The target is 50S ribosomal protein L21 from Saprospira.

Target sequence: MFKKAKKMIKKDLQKRYEKMEDLFQKFEHRVYGHLEDRLESLESRIDELSDVLNRRLDQLAEQQAPQEEEAAQEETNPSPEEEAPAQDDLCQIKGIGKVMAEQLAAAGIHRFEQLAELGPEDIKALDLEISGFQNRLERYNWQEQAQQFIAES

Starting nanobody sequence: QVQLVESGGGVVQTGDSLMLSCTVSGHAFFLWAYGWFRQTPRKQREFVAAINKNGDKTIYGNSVKGRFTVSRDNAKNMVYLRMNSLKPEDTAVYFCAVGKTLNSISVSPSDYDYWGQGTQVTVSS

The two are predicted to dock like this:
Amino acid sequence: MFKKAKKMIKKDLQKRYEKMEDLFQKFEHRVYGHLEDRLESLESRIDELSDVLNRRLDQLAEQQAPQEEEAAQEETNPSPEEEAPAQDDLCQIKGIGKVMAEQLAAAGIHRFEQLAELGPEDIKALDLEISGFQNRLERYNWQEQAQQFIAES
Amino acid sequence: QVQLVESGGGVVQTGDSLMLSCTVSGHAFFLWAYGWFRQTPRKQREFVAAINKNGDKTIYGNSVKGRFTVSRDNAKNMVYLRMNSLKPEDTAVYFCAVGKTLNSISVSPSDYDYWGQGTQVTVSS
């Protein structure tokens, strides 16, 4: 009788918990994503006493290596050795389309070697950010394909 | 299995410089952000520095800002901490750590999953 009421309360609490967890995860990703994209995160005026106490120089350039600020790159000849990251066409891998390849590139995966070296923790973390990543990686054996391309080059 | 191994610690004099290294394995190093922390026997683990995956964003604890520099070498799977103008207050065990989520830098130790065993730095007055 009130067992049914107890079950309803548990369901409602579980639903609220799941919503709170989802909101927290979205908030965390949005805040840190904006920080990285806009280079203005470091003065995050979080009300956390301990964290906000650690204010750094307000200059975003100082938080980043100065080389990024000077990475205007016009001053250095495009010598291949400087920062010519070889990029592979990941779309050659069966199961990787243009959209997925762009998402991988945004995560920093540009070469077959990088895809082949992913471990379980890396795959789990990427799956949180790229919908369908783990499922497709396993279904199409992307890492095995990447290793074959590496061996052929 | 993710492993982090710190090295480069030692005994130095006030005003000296020292560079710590953290070698990371079992992990696609280039995807992750890393942090440096330090601990003395009577204190909680203190944030020292953090660096994002590309190395273009760094943050520092107030007590080390301007003296310490964090950097990384994605080709060698290494994170570095260059410590200049060392003071006796910098005496501690230094730890490197990797975050719980991709490319996330944080001042809080609770946001890091894997830690090295630490390397001792002792600064004599």

All structures here are predicted, and the binding outcomes are computed from them rather than measured.

The first trial makes the mutation A28R in the binder's CDR1 (numbering is sequential along each chain). With A28R in place, predicted binding falls sharply. A28 rests against target L118 and D122, and its backbone hydrogen bonds to D122. With arginine, no reliable bound arrangement emerges, which suggests that a long side chain does not fit where the backbone comes so close. The starting design remains the parent sequence.

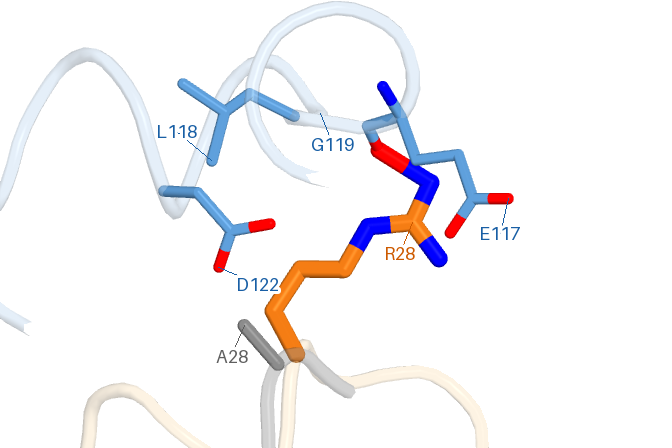
A28R, with the old side chain in gray, the new one in orange, and target E117, L118, G119 and D122 in blue. Here and below, any dashes link polar atoms that lie close in one sampled model; only those that persist from model to model count as bonds in the text.

The S104T variant, in CDR3, is predicted to bind the target better. Neither serine nor threonine makes a lasting contact, so the contacts do not explain the gain. The binder does adopt a different pose, perhaps because the branched threonine influences the loop's shape. S104T joins the parent sequence.

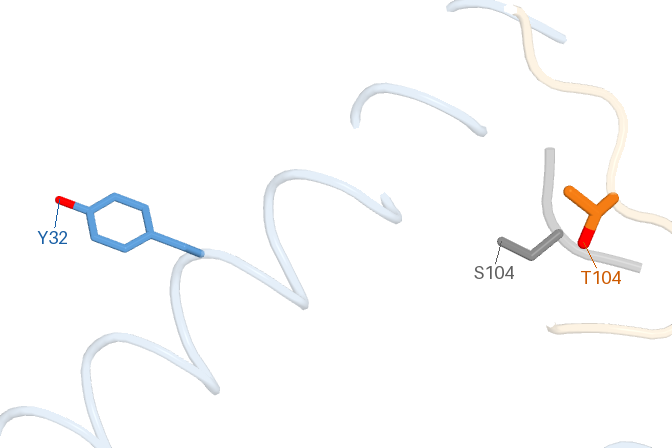
S104T, shown with target Y32.

The N103V variant, at the neighboring position, shows reduced predicted binding. N103 has no consistent partner on the target, and valine only grazes target E129 as the pose shifts. The mutation may be giving up a polar side chain without finding a place to bury the hydrophobic one. N103 stays.

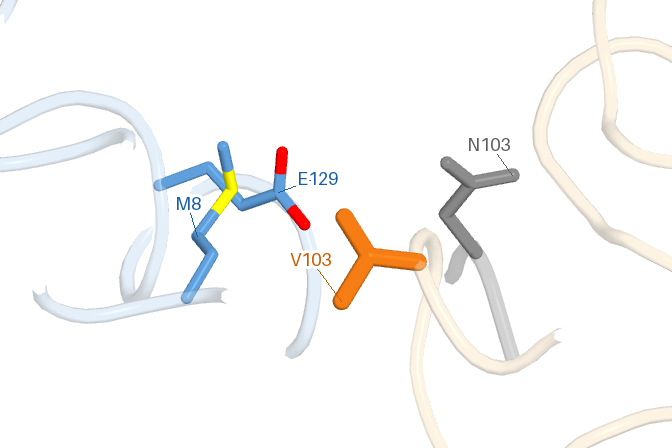
N103V with target M8 and E129, the old binder overlaid on the new pose.

Should F30S be adopted in CDR1, the target is expected to be held more weakly. The F30 ring lies against target G108, I109 and Q114, whereas serine only just reaches Q114, and the binder sits differently. A small polar side chain probably cannot cover this patch, and the parent sequence keeps F30.

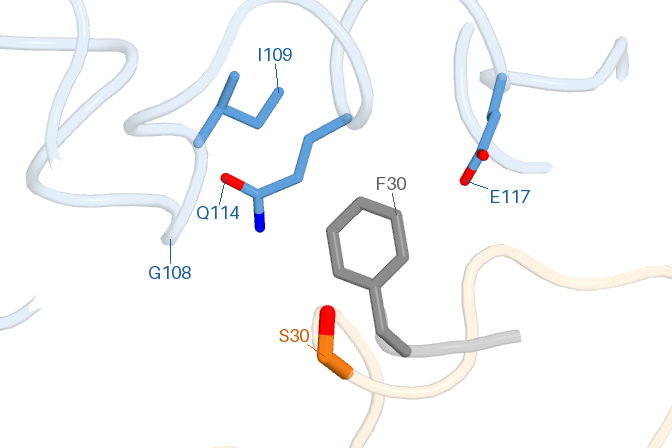
F30S beside target G108, I109, Q114 and E117.

F30N, at the same position, is predicted to be a strongly affinity-reducing change. The ring's contacts with target G108, I109 and Q114 give way to a complex that cannot be modelled with confidence. Asparagine is larger than serine but also polar, so both results suggest a need for broad nonpolar surface. The mutation is dropped.

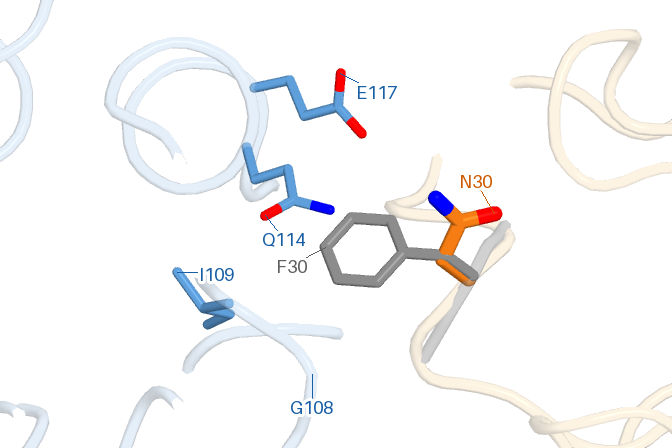
F30N overlaid on the parent's pose, with target G108, I109, Q114 and E117.

In CDR3, L102K greatly lowers predicted binding. L102 nestles against A125, L126 and E129 on a target helix. Lysine could in principle pair with E129, yet the variant finds no convincing pose. The likely cost is placing a charge against the nonpolar A125 and L126, and leucine is retained.

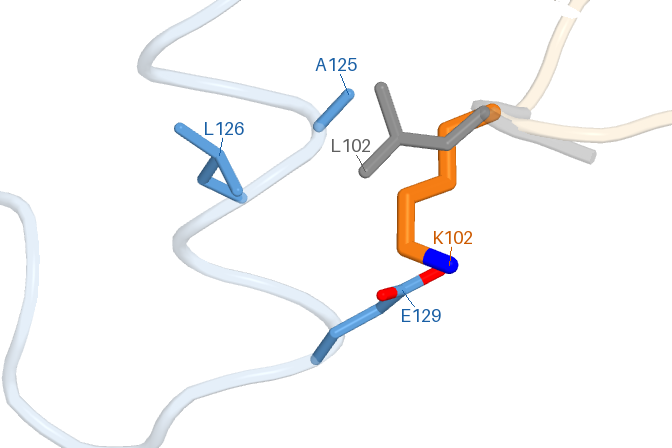
L102K overlaid on the parent's pose, with target A125, L126 and E129.

With F30W in place, predicted binding rises. Tryptophan keeps phenylalanine's contacts with target I109 and Q114, gives up G108, and both touches and hydrogen bonds to E117. As the pose shifts, binder W32 and Y114 come to rest on target E121, while binder L31 leaves target I109. The indole plausibly suits this patch because it combines a broad aromatic face with an NH that can bond to a carboxylate. The parent sequence now carries F30W and S104T.

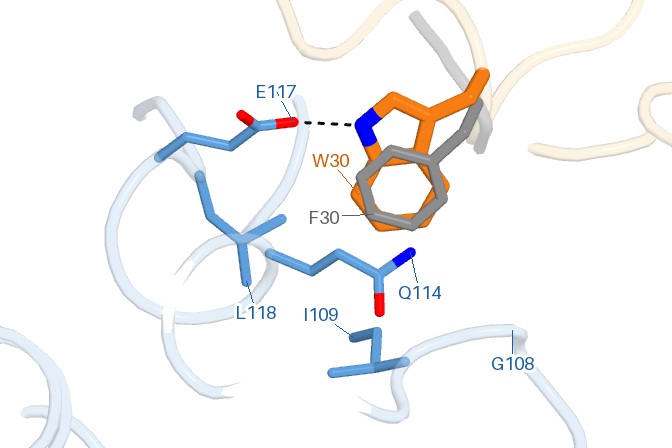
F30W among target G108, I109, Q114, E117 and L118.

The N103V variant, made this time from the new parent sequence, is predicted to bind worse. N103 brushes target E129, while valine settles against target H34 in a shifted pose, and binder L102 loses its contact with E129. The new contact apparently does not make up for the disturbance next door, so N103 stays.

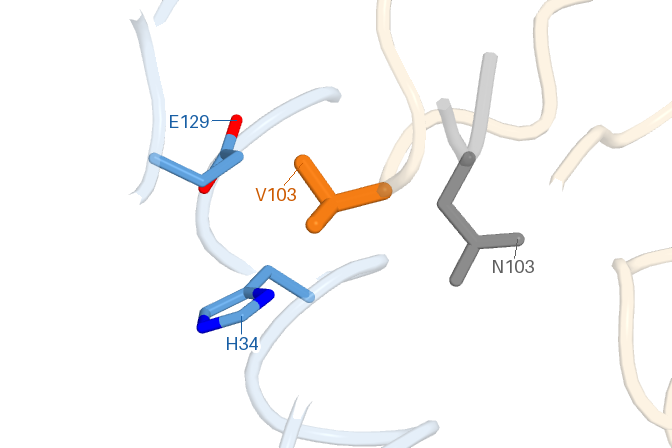
N103V with target H34 and E129, the old binder overlaid on the new pose.

The L102N variant shows greatly reduced binding in the prediction. Asparagine still touches target A125 and forms a hydrogen bond to E129, but leucine's contact with L126 is gone. The pose shifts as well: binder K53 trades its hydrogen bond to the target A107 backbone for a salt bridge with E129, binder A28 meets target E117, and binder V2 and W30 lose their packing against target E121 and E117, respectively. The new polar bonds seem a poor exchange for leucine's hydrophobic fit, and the mutation is dropped.

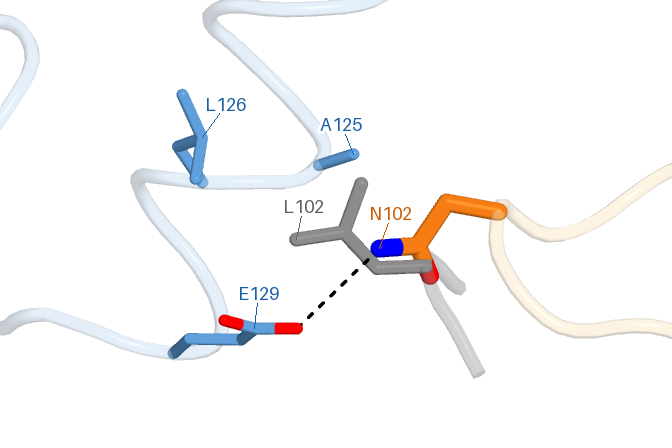
L102N beside target A125, L126 and E129.

Should L102P be adopted, the target is expected to be held far more weakly. Leucine's seat on target A125, L126 and E129 is replaced by no dependable pose at all. Proline is nonpolar, but its ring folds back onto the backbone, so it probably lacks the reach and may also distort CDR3. The parent sequence is unchanged.

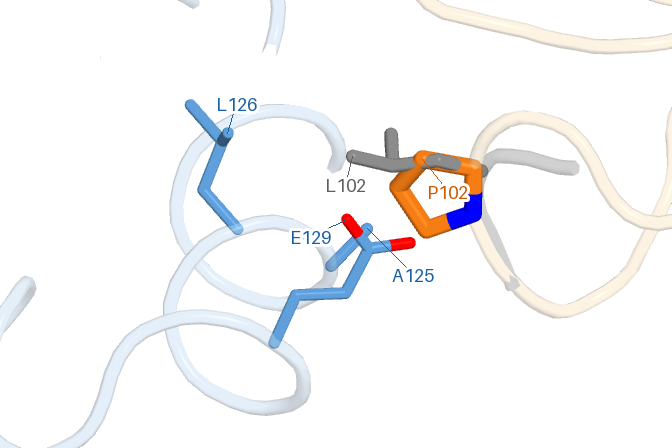
L102P overlaid on the parent's pose, with target A125, L126 and E129.

Y114F, at the end of CDR3, is predicted to be a roughly affinity-neutral change. Tyrosine leans on target E121 and hydrogen bonds to it. Phenylalanine, which lacks the hydroxyl, keeps only the packing, in a different pose. That bond may be worth little, as is common when water can take its place. With no gain, Y114 is retained.

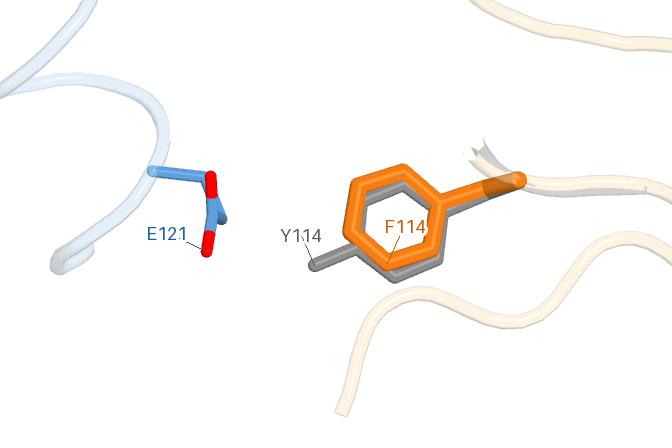
Y114F with target E121, the old binder overlaid on the new pose.

In CDR1, A28P lowers predicted binding steeply. Proline presses against target E117 and D122, but alanine's backbone hydrogen bond to D122 disappears. In the shifted pose, binder W30 gains target G108 and stops packing against E117, while binder V2 and W32 lose target E121. Proline has no backbone NH to donate, which probably explains the missing bond and contributes to the loss. A28 stays.

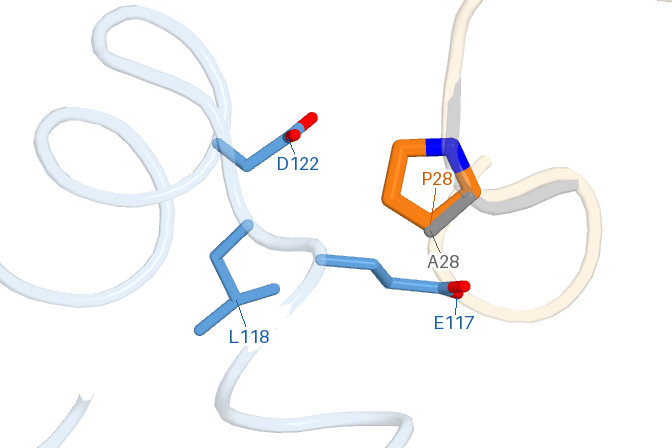
A28P with target E117, L118 and D122, the old binder overlaid on the new pose.

With W32K in place in CDR1, predicted binding falls a long way. Binder W32 lies against target E121 and A125 and hydrogen bonds to D122, whereas the lysine variant cannot be placed with any certainty. Although lysine complements these acidic residues in charge, a flexible chain seems unable to replace a rigid ring that packs and bonds at once. W32 is kept.

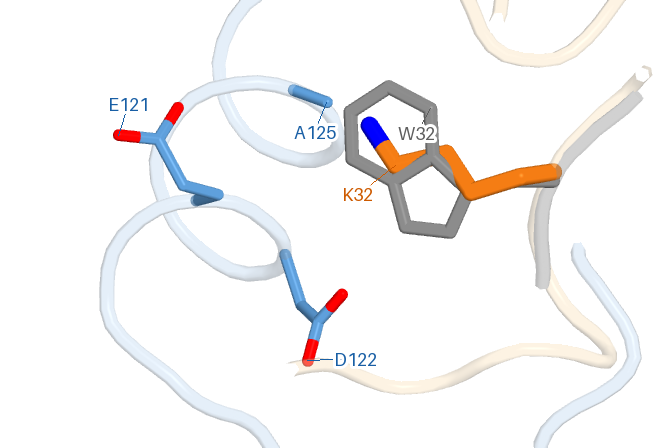
W32K overlaid on the parent's pose, with target E121, D122 and A125.

The K100T variant, in CDR3, brings no clear gain or loss in predicted binding. K100 makes only a glancing contact with target L128, and threonine makes none that persists. The pose shifts and binder Y114 stops packing against target E121, at little apparent cost. Position 100 looks peripheral, and the mutation is not carried forward.

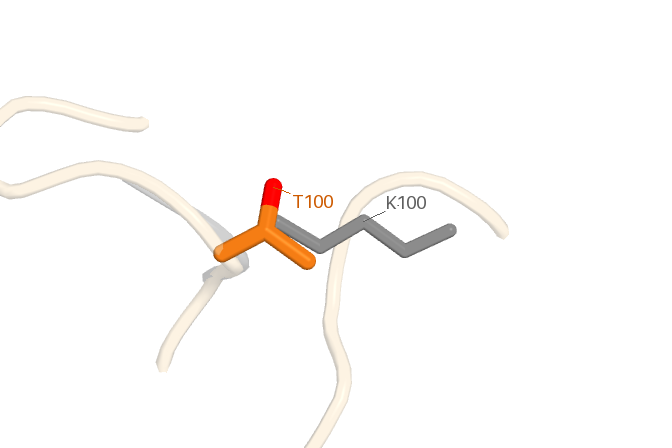
K100T, the old binder overlaid on the new pose, with no target residue near enough to draw.

The A28D variant shows much weaker predicted binding. Where alanine bonds through its backbone to target D122, aspartate yields no trustworthy complex. Repulsion from target D122 and E117 may contribute, but the positively charged arginine also fares badly, so limited room is a likelier common cause. The parent sequence keeps alanine.

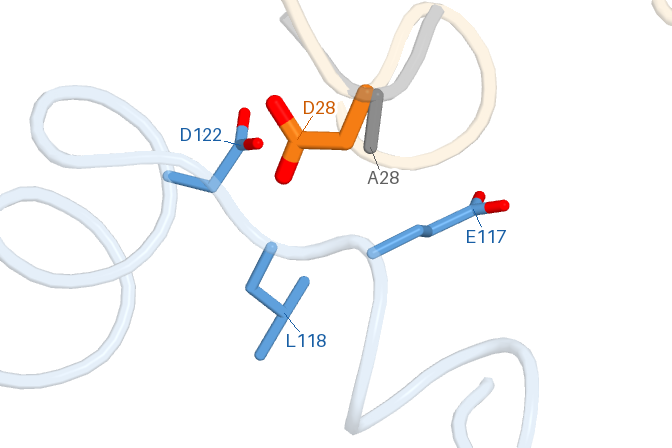
A28D overlaid on the parent's pose, with target E117, L118 and D122.

Should L102G be adopted, the predicted hold on the target is far weaker. Glycine removes the side chain that meets target A125, L126 and E129, and no well-defined pose remains. Together with the lysine, asparagine and proline results, this points to a need for a hydrophobic side chain that projects well out from the loop. L102 stays.

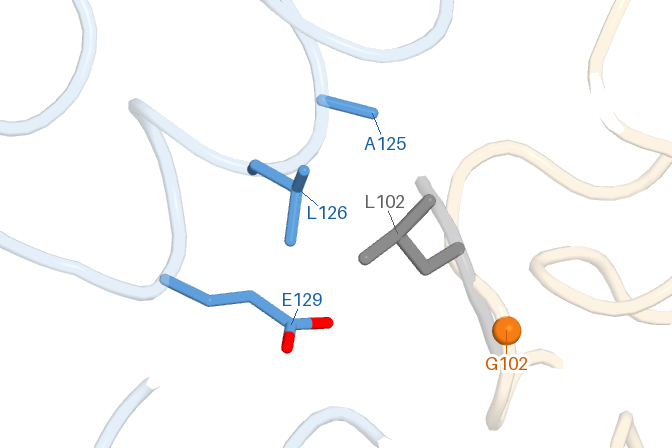
L102G overlaid on the parent's pose, with target A125, L126 and E129.

In CDR1, H27L raises predicted binding. Histidine only skims target D122, while leucine settles against E121 as the pose shifts. Glutamate has nonpolar methylene groups below its charged tip, and these may give leucine a useful surface. H27L joins the parent sequence.

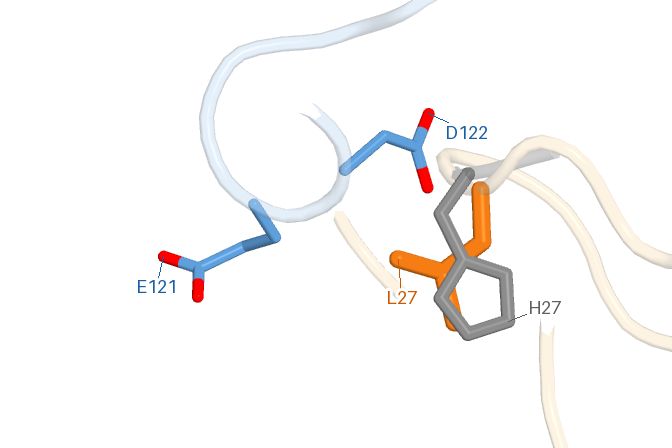
H27L beside target E121 and D122.

With D113L in place in CDR3, predicted binding stays about level. D113 has no stable contact with the target, and leucine makes only a faint one with target E121 in a shifted pose. Too little of the leucine seems to be buried to matter, and the mutation is not kept.

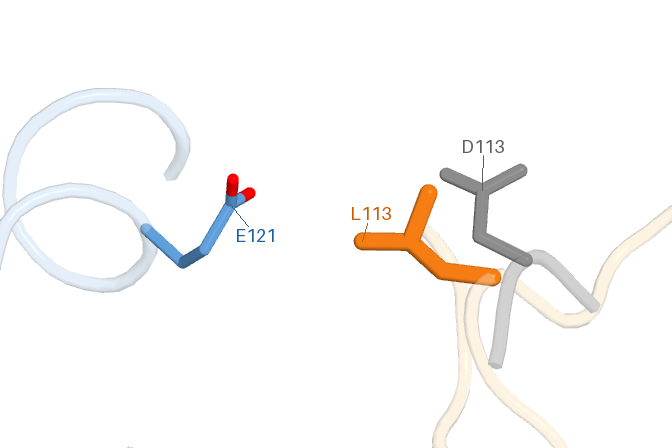
D113L with target E121, the old binder overlaid on the new pose.

The best design overall carries H27L, F30W and S104T. Its interface is modelled with confidence, and it is predicted to bind far better than the starting nanobody.

Final sequence: QVQLVESGGGVVQTGDSLMLSCTVSGLAFWLWAYGWFRQTPRKQREFVAAINKNGDKTIYGNSVKGRFTVSRDNAKNMVYLRMNSLKPEDTAVYFCAVGKTLNTISVSPSDYDYWGQGTQVTVSS

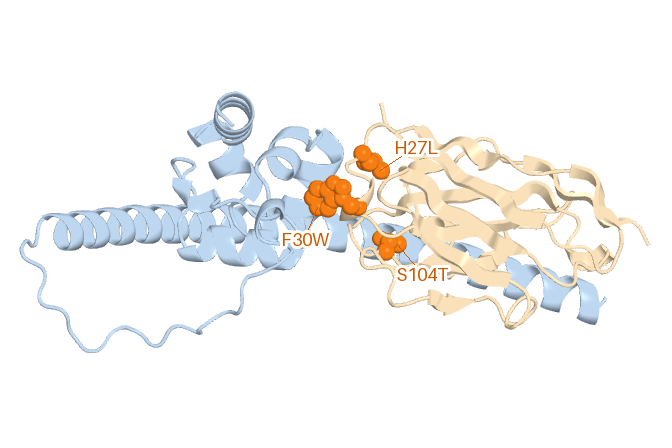
The whole final complex, with the target in pale blue, the binder in pale orange, and the side chains that differ from the start as orange spheres.

Against this target, the predictions favor a binder that covers the surface from A107 to E129 with hydrophobic and aromatic side chains, supported by well-placed hydrogen bonds. CDR1 carries much of the interface. It does best with leucine at 27 against target E121, a small alanine at 28 whose backbone can bond to target D122, and tryptophan at 30 covering target I109, Q114, E117 and L118 while bonding to E117. Tryptophan is also favored at 32, where it meets target A125 and bonds to D122.

In CDR3, the predictions favor leucine at 102 against target A125, L126 and E129, and threonine over serine at 104, for reasons the contacts do not reveal. Tyrosine and phenylalanine serve about equally at 114 against target E121, and positions 100 and 113 tolerate the mutations tried. Binder V2, L31 and K53 also touch the target, but no trial tests them.

The changes to avoid, by these predictions, are charged residues or proline at binder position 28, small polar residues at 30, lysine at 32, valine at 103, and charged, polar or short replacements at 102. Although this target surface is rich in acidic residues, every positive charge introduced greatly weakens predicted binding, so close packing appears to count for more here than matching charges.